# Meeting a Strand and a Greasy Loop: A Nanobody Against TusA

Our target was TusA, a small bacterial sulfurtransferase that takes part in sulfur relay, and our binder was a nanobody. The site posed two chemical problems side by side. One was a strand, Leu13 to Asp16, whose backbone could pair with a binder's backbone but whose side chains alternated between greasy (Leu13, Val15) and acidic (Glu14, Asp16). The other was a set of loops offering Phe4, Pro6 and Val10, with the polar Ser2, Tyr11 and Asp12 among them. A binder had to satisfy hydrogen bonds, bury nonpolar surface and respect negative charge, all within a small area.

The target sequence: MSVFDPAAPVYDLEVDASGLSCPLPILRAKKALAQIESGQVLRVITTDAKAERDFQAFAAQSGNALLAQVSQQGSVVHYLRRR

The starting nanobody: QVQLQESGGGLVQPGGSLRLSCTASESILSFDEMGWYRQISGKERELVARILIASGETDYSDSVKGRFTITRDNTKNTVYLQMNSLKRGDTAVYYCNAKKRSGNLIRLIWGQGTQVTVSS

Modelled complex:
Amino acid sequence: MSVFDPAAPVYDLEVDASGLSCPLPILRAKKALAQIESGQVLRVITTDAKAERDFQAFAAQSGNALLAQVSQQGSVVHYLRRR
Amino acid sequence: QVQLQESGGGLVQPGGSLRLSCTASESILSFDEMGWYRQISGKERELVARILIASGETDYSDSVKGRFTITRDNTKNTVYLQMNSLKRGDTAVYYCNAKKRSGNLIRLIWGQGTQVTVSS
């Protein structure tokens, strides 16, 4: 079932990285970022406990802006704006 | 490449009605979801209404619930937004959106937008 959330950040591409462990969510995000244009937003779903910190470090190192991290039951959703 | 073309925007008085149309360049049965977003000047784009293509289930933001209705015509590859009881606060650029799954990715396709202005 699709979740309706009108308050969620607007995005252009979503990648499901749930169930994956470091470094796979970052690698999936990098591959997905290459498929969108500068300024567009990627939504990444993760369940790895390290993902929140990993995405913060990734954004800082890569220049992609981390717009938000939203905690859900069992997951964290990351919103990245491509440089 | 999938394209979405919006139409039906314009100037309308408060209390008036408009119907927006969004026609896809391919069968809408290939999408998981279609919807309407709007961008009020000076604000971020926000979700207004969506329809799940397989089930026909619809959802609306609280700000438009009871006044706006999303519908579709699969044979014309078109979704509609019927907007009734329009208020000045509904003035915005309205964007059509489609979501298409490809493996572990969901791609969002955007139209170019149509202006709706509610003014007396």

Residues in both proteins are numbered sequentially along the chains shown. In the starting model, the CDR3 loop ran along the target strand, with Asn104, Ile106 and Leu108 of the binder making backbone hydrogen bonds to Asp16, Glu14 and Asp12. Arg50 and Asp59 in CDR2, together with framework residues Tyr37, Leu47 and Trp110, covered the greasy loops.

The structures were modelled, and a computation, not an experiment, decided whether each change helped, hurt or left binding alone. Each design was compared with the best one so far, which I'll call the template. Try guessing each result from the chemistry before you hear it.

## 1. L105I

The first replacement was L105I, in CDR3. Its predicted effect on affinity was detrimental, by a plain margin. In the template, Leu105 packed against the target's Val15; in the model of the mutant, Ile105 packed against Leu13 instead. Both side chains are nonpolar and equal in size, so the likely issue is shape, since isoleucine branches closer to the backbone. The template kept Leu105.

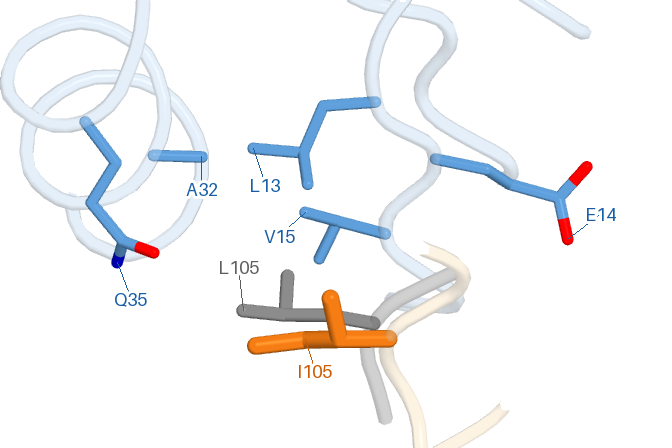
Close-up of L105I, with the old side chain in gray, the new one in orange and the target's residues, including Leu13, Val15 and Gln35, in blue. These views use one predicted model apiece and draw its polar contacts as dashes; only those that persist from model to model count as bonds in the text.

## 2. I106R

Next came I106R, one position along CDR3. The effect on binding, judged computationally against the template, was neutral. Ile106 had packed on the target's Glu14 and made a backbone hydrogen bond to it. Arg106 kept both and added a salt bridge to Glu14, while the binder's Arg101 formed another. Opposite charges attract, yet the contacts don't show why two new salt bridges brought no expected gain. The template was unchanged.

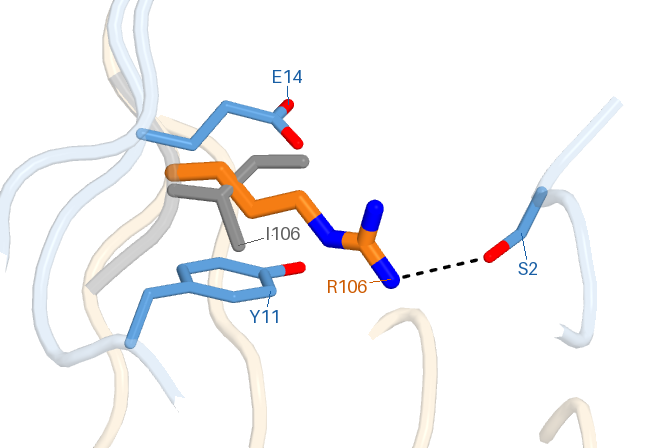
Close-up of I106R, with the target's Ser2, Tyr11 and Glu14.

## 3. L108F

The third design carried L108F, near the end of CDR3. On this replacement, binding was predicted to suffer, and by a large margin. Leu108 had packed on the target's Tyr11 and Asp12, and its backbone had hydrogen-bonded to Asp12. With Phe108, the modelling did not settle on a trustworthy placement, so there are no new contacts to read. Phenylalanine is bulkier than leucine, and that extra size may be the difficulty. Leu108 stayed.

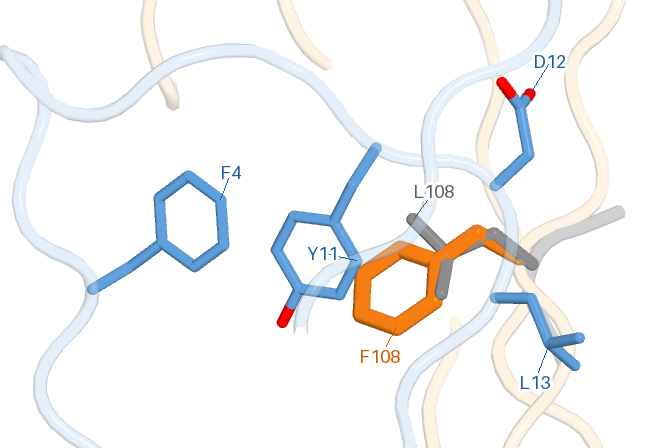
Close-up of L108F, with the target's Phe4, Tyr11, Asp12 and Leu13.

## 4. N104G

N104G came next, at the CDR3 position facing Asp16. The mutant was expected to bind the target far less avidly than the template. Asn104 had contributed a backbone hydrogen bond to the target's Asp16, and Gly104 held no lasting contact. The binder's Ser61 did pick up packing on Pro6, evidently not enough to compensate. Glycine is the most flexible residue, so the loop may have held its backbone less firmly here. The template again stood.

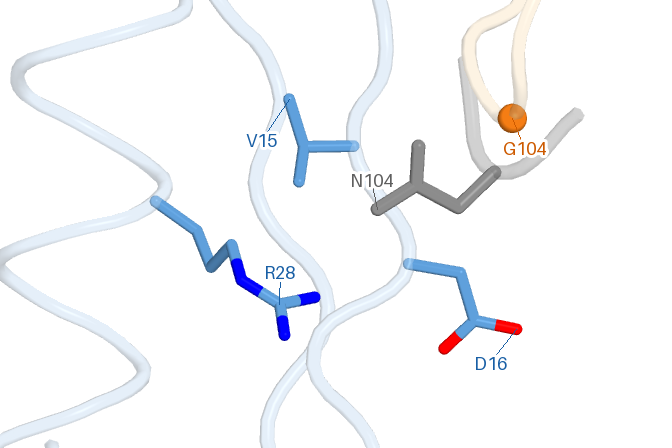
Close-up of N104G, with the target's Val15, Asp16 and Arg28.

## 5. D59Y

We then moved to CDR2 with D59Y. With the template as the baseline, this replacement was predicted to lower affinity substantially. Asp59 had packed on the target's Phe4. One might expect a tyrosine to enjoy an aromatic neighbor, but Tyr59 made no lasting contact in the model. Nearby, Leu47 lost its packing on Pro6, and Arg50 lost both a hydrogen bond to Ser2 and its packing on Phe4. The larger ring probably crowded this corner. Asp59 was retained.

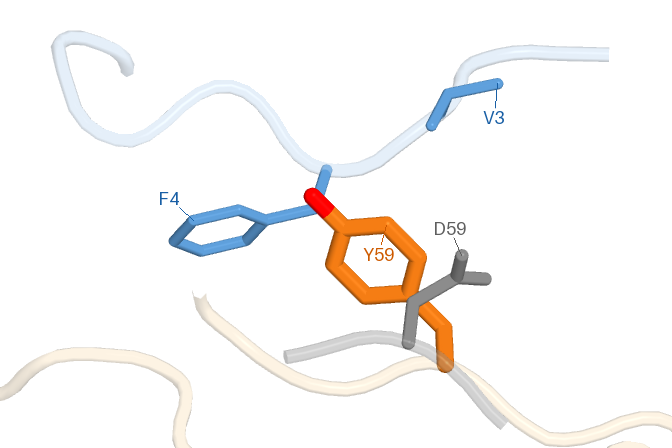
Close-up of D59Y, with the target's Val3 and Phe4.

## 6. I106T

I106T returned us to the position facing Glu14. Its predicted effect on affinity was beneficial, by a plain margin. Thr106 kept the backbone hydrogen bond to the target's Glu14 and the packing against it, and added a further hydrogen bond to Glu14. A small polar side chain plausibly suits a charged neighbor better than a purely greasy one does. This design became the new template, so Thr106 was carried forward.

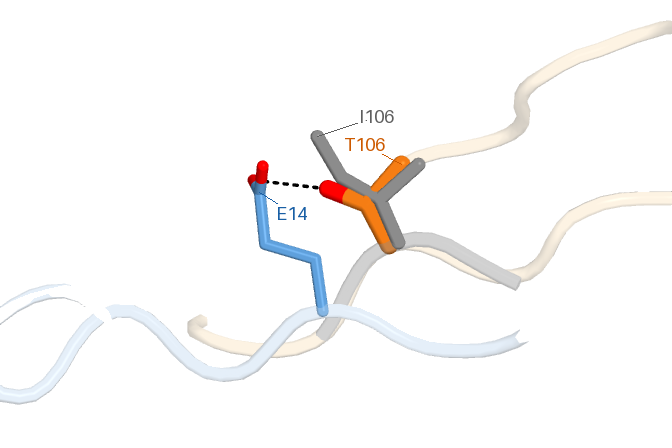
Close-up of I106T, with the target's Glu14.

## 7. L52F

With Thr106 in place, the next replacement was L52F in CDR2. The computed effect on binding, against the new template, was a reduction, plain but not drastic. Leu52 had packed on the target's Ser2 in the starting model, but in the current template it had no lasting contact, and neither did Phe52. The contacts therefore don't explain the loss. The template kept Leu52.

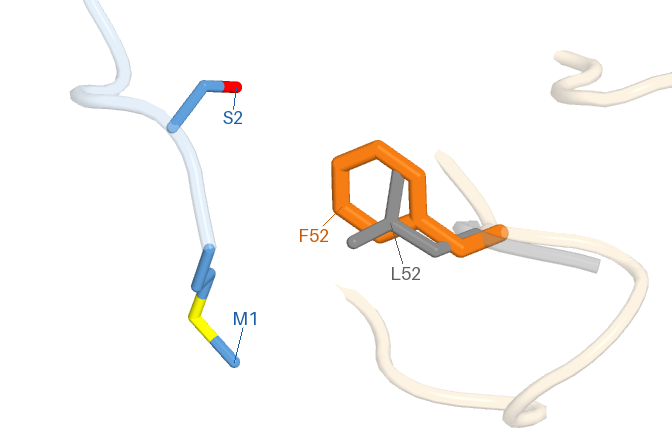
Close-up of L52F, with the target's Met1 and Ser2.

## 8. T106D

T106D tested an acidic side chain opposite Glu14. Here binding was predicted to suffer badly. Thr106 had made two hydrogen bonds to the target's Glu14, one of them through its backbone, and had packed on it as well. For Asp106 the model gave no placement we could rely on. Two negative charges repel, which is the simplest likely reason. Thr106 remained.

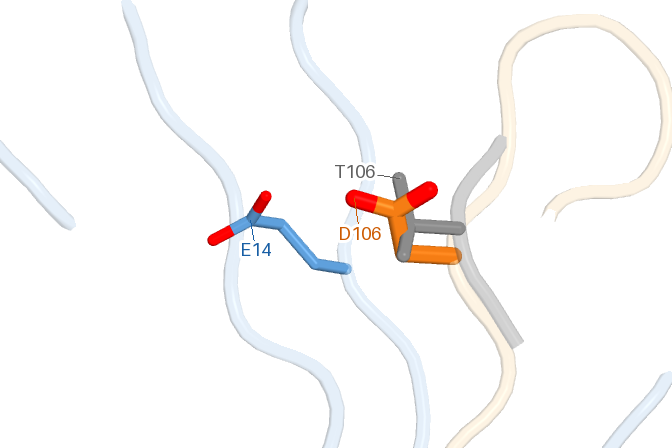
Close-up of T106D, with the target's Glu14.

## 9. N104Y

N104Y went back to the position facing Asp16. The mutant was expected to bind the target just as the template did. Tyr104 preserved the backbone hydrogen bond to Asp16 and added packing on the target's Val15 and Arg28. That is more contact on paper, with no predicted benefit, and the contact list doesn't say why. What the two residues shared was the backbone bond. The template did not change.

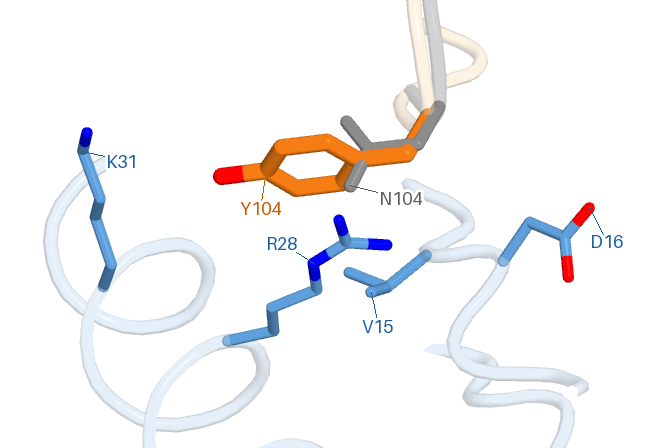
Close-up of N104Y, with the target's Val15, Asp16, Arg28 and Lys31.

## 10. L108R

L108R put a long, charged side chain beside Tyr11 and Asp12. Relative to the template, it was predicted to lower affinity by a large margin. The backbone hydrogen bond to the target's Asp12 survived, as did packing on that residue. Arg108's side chain gained a hydrogen bond to the backbone of Tyr11, but the packing on Tyr11 was gone, and Leu47 elsewhere in the binder lost Pro6. Even a favorable charge next to Asp12 didn't rescue the design; the side chain's length may have been the cost. Leu108 stayed.

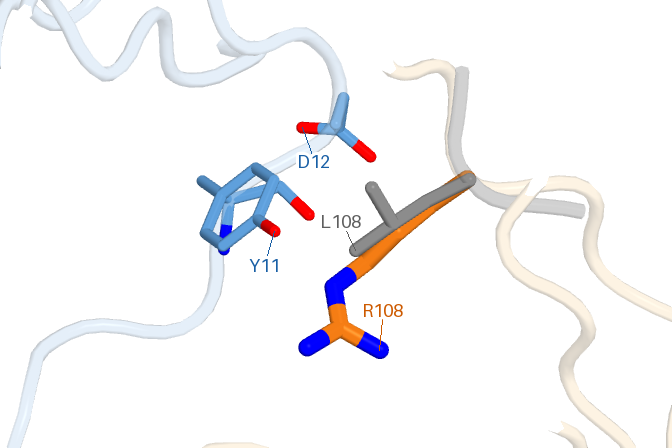
Close-up of L108R, with the target's Tyr11 and Asp12.

## 11. L105N

L105N swapped a greasy side chain for a polar one of similar size. Its predicted effect on affinity was strongly detrimental. Leu105 had packed on the target's Val15, whereas Asn105 made only glancing contact with Leu13, Glu14 and Val15. The neighboring Arg107 also lost its packing on Leu13 and its hydrogen bond to Gln35. A polar amide is a poor match for a nonpolar patch, which probably accounts for part of the loss. The template held on to Leu105.

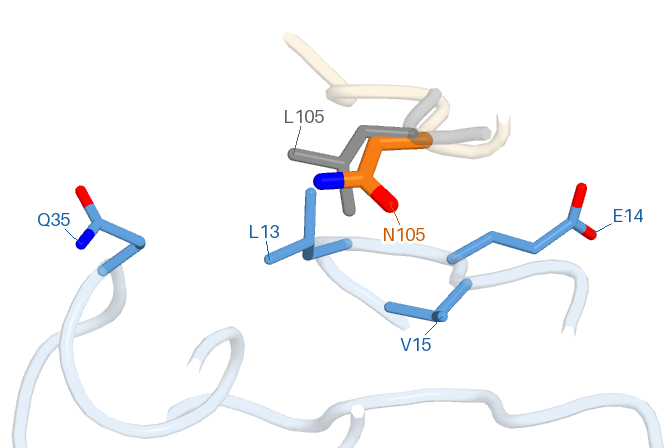
Close-up of L105N, with the target's Leu13, Glu14, Val15 and Gln35.

## 12. K99L

K99L, at the start of CDR3, did the reverse, trading charge for grease. The effect on modelled binding, judged against the template, was a large reduction. Lys99 had hydrogen-bonded to the target's Tyr11, while Leu99 made no lasting contact. Tyr37 also lost Val10, and Leu47 lost Pro6. Leucine's side chain cannot form hydrogen bonds, so it could not replace what the lysine had offered. Lys99 was kept.

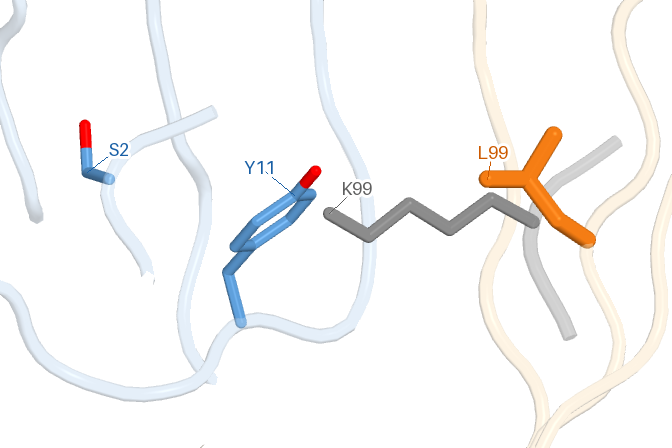
Close-up of K99L, with the target's Ser2 and Tyr11.

## 13. D59F

D59F brought another aromatic ring to CDR2. On this one, binding was again predicted to suffer greatly. Asp59's packing on the target's Phe4 disappeared, and Phe59 found no steady partner. The losses spread to Tyr37 with Val10, Leu47 with Pro6, and Arg50 with Phe4. As with tyrosine here, the likely trouble is bulk. Asp59 remained in the template.

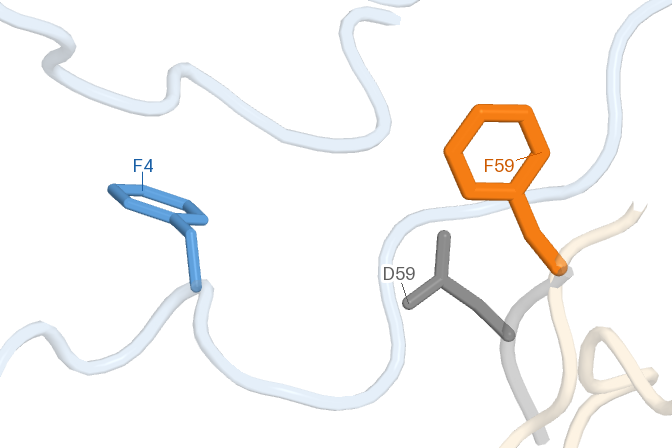
Close-up of D59F, with the target's Phe4.

## 14. D59S

D59S tried a small, uncharged residue at the same spot. This mutant was expected to match the template in binding. Ser59 packed on the target's Phe4 just as Asp59 had, and the binder's Ser61 gained packing on Pro6. It seems that a compact side chain is what matters here, and that the negative charge is not essential. With no predicted gain, the template kept Asp59.

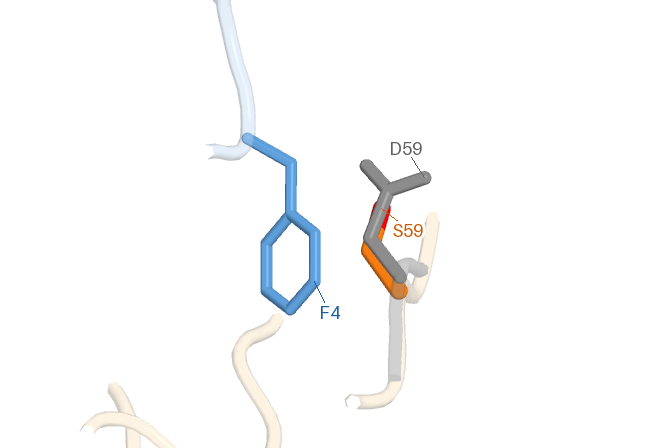
Close-up of D59S, with the target's Phe4.

## 15. T106W

T106W placed the largest side chain of all opposite Glu14. Measured against the template, it was predicted to lower affinity, by a plain margin. Trp106 kept the backbone hydrogen bond to the target's Glu14 and packed on both Glu14 and Asp16, but threonine's other hydrogen bond was lost. Around it, Lys99 gained a salt bridge to Glu14 and Leu105 gained packing on Leu13, while Asn104 gave up its backbone hydrogen bond to Asp16. The bulky ring may have disturbed the strand pairing. Thr106 stayed.

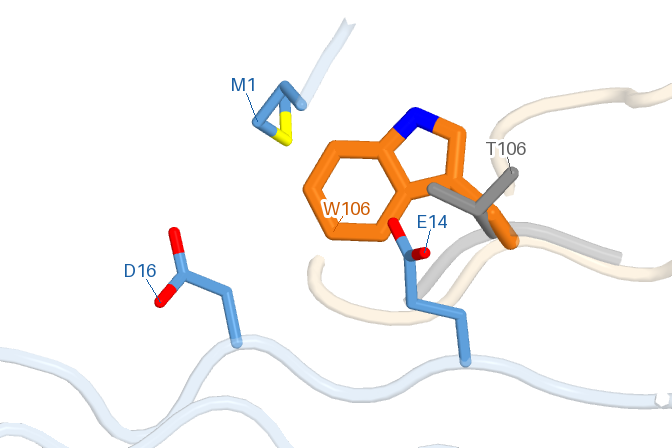
Close-up of T106W, with the target's Met1, Glu14 and Asp16.

## 16. L108G

L108G removed the side chain at position 108 altogether. Its predicted effect on affinity was beneficial, by a plain margin. The packing on the target's Tyr11 and Asp12 went with the leucine, but the backbone hydrogen bond to Asp12 held. Lys99 now packed on Tyr11 instead of hydrogen-bonding to it, and the framework residue Glu44 formed a salt bridge with the target's Arg81. That pairing of opposite charges may have contributed to the gain. This design became the template, now with Thr106 and Gly108.

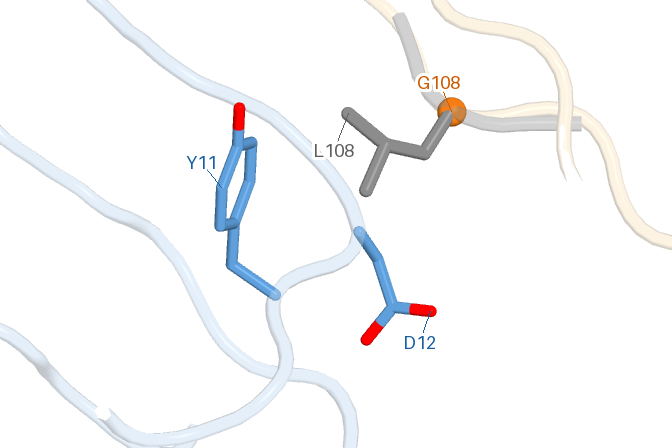
Close-up of L108G, with the target's Tyr11 and Asp12.

## 17. G108H

G108H put a ring back where the side chain had just been removed. The effect on binding, computed against the new template, was a large reduction. His108 looked well connected: it hydrogen-bonded to the target's Tyr11, packed on Tyr11 and Asp12, and kept the backbone bond to Asp12, while Glu33 gained a hydrogen bond to Ser2. Yet Glu44's salt bridge to Arg81 vanished, along with Lys99's packing on Tyr11. Bulk at this position again seems the likeliest cost. Gly108 was retained.

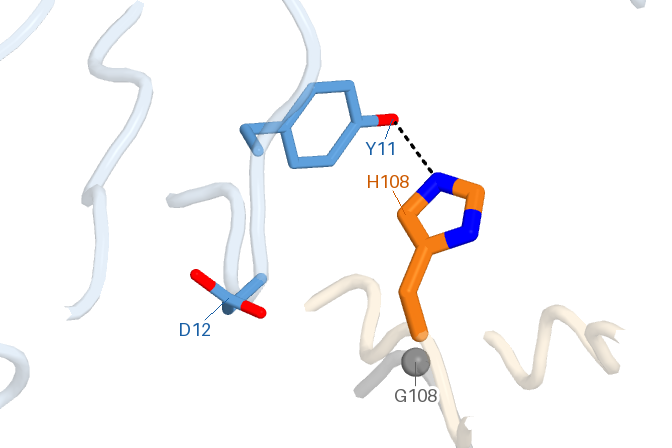
Close-up of G108H, with the target's Tyr11 and Asp12.

## 18. R107S

R107S shortened the side chain between those two positions. Here binding was predicted to suffer severely. Arg107 had packed on the target's Leu13 and hydrogen-bonded to Gln35. Ser107 only grazed Asp12 and Leu13, and the bond to Gln35 was gone. Serine is probably too short to do the arginine's work. The template kept Arg107.

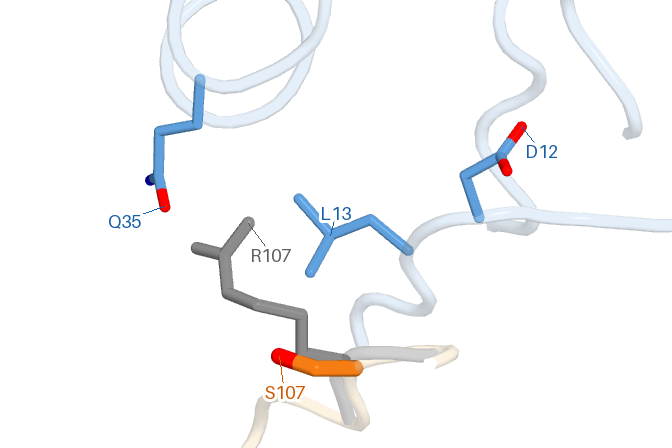
Close-up of R107S, with the target's Asp12, Leu13 and Gln35.

## What this target wants from a binder

The best design overall was the one from L108G, which differs from the starting nanobody by I106T + L108G and was predicted to bind far better than it.

The final nanobody: QVQLQESGGGLVQPGGSLRLSCTASESILSFDEMGWYRQISGKERELVARILIASGETDYSDSVKGRFTITRDNTKNTVYLQMNSLKRGDTAVYYCNAKKRSGNLTRGIWGQGTQVTVSS

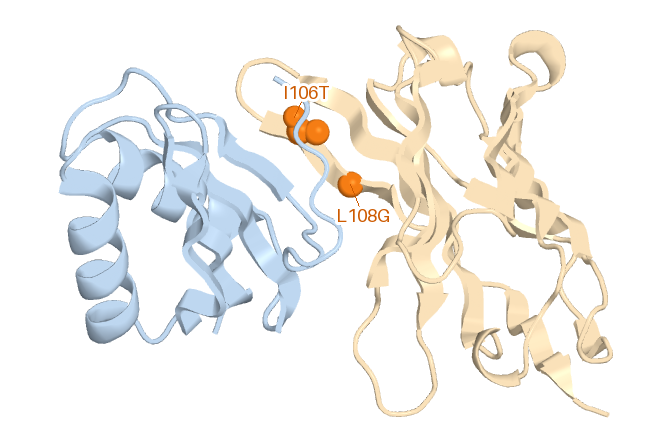
The whole final complex, with the target in pale blue, the binder in pale orange and the side chains that differ from the start shown as orange spheres.

The predictions favor a CDR3 that pairs with the target strand through its backbone, at positions 104, 106 and 108, with side chains chosen so as not to disturb that pairing. At 104, asparagine and tyrosine did equally well, and glycine, which lost the bond to Asp16, did badly. At 106, facing Glu14, a small, uncharged polar residue came out best: threonine beat isoleucine, arginine only matched isoleucine, tryptophan fell behind threonine, and aspartate fell far behind. At 108, glycine was favored over leucine, while phenylalanine, arginine and histidine were all strongly disfavored, even when they made extra contacts.

Between those positions, the side chains have to reach the target. The predictions favor leucine at 105, against Val15; isoleucine was worse and asparagine much worse. They favor a long arginine at 107, spanning Leu13 and Gln35, and a lysine at 99, beside Tyr11.

Around the greasy loop, position 59 calls for something compact, aspartate or serine, and not an aromatic ring. Leucine was preferred to phenylalanine at 52, for reasons the contacts leave open. Tyr37, Leu47, Arg50 and Trp110 also touch the target in the final model, but none was varied, so their importance is only inferred. The same caution applies to Glu44: its salt bridge to Arg81 appeared with Gly108 and vanished with His108, which is suggestive, but it was never tested alone.

The broadest lesson is that adding contacts was not the same as improving predicted binding. At this site, the predictions favor keeping the strand pairing intact, matching polarity residue by residue, and avoiding bulk at 59 and 108 and negative charge opposite Glu14.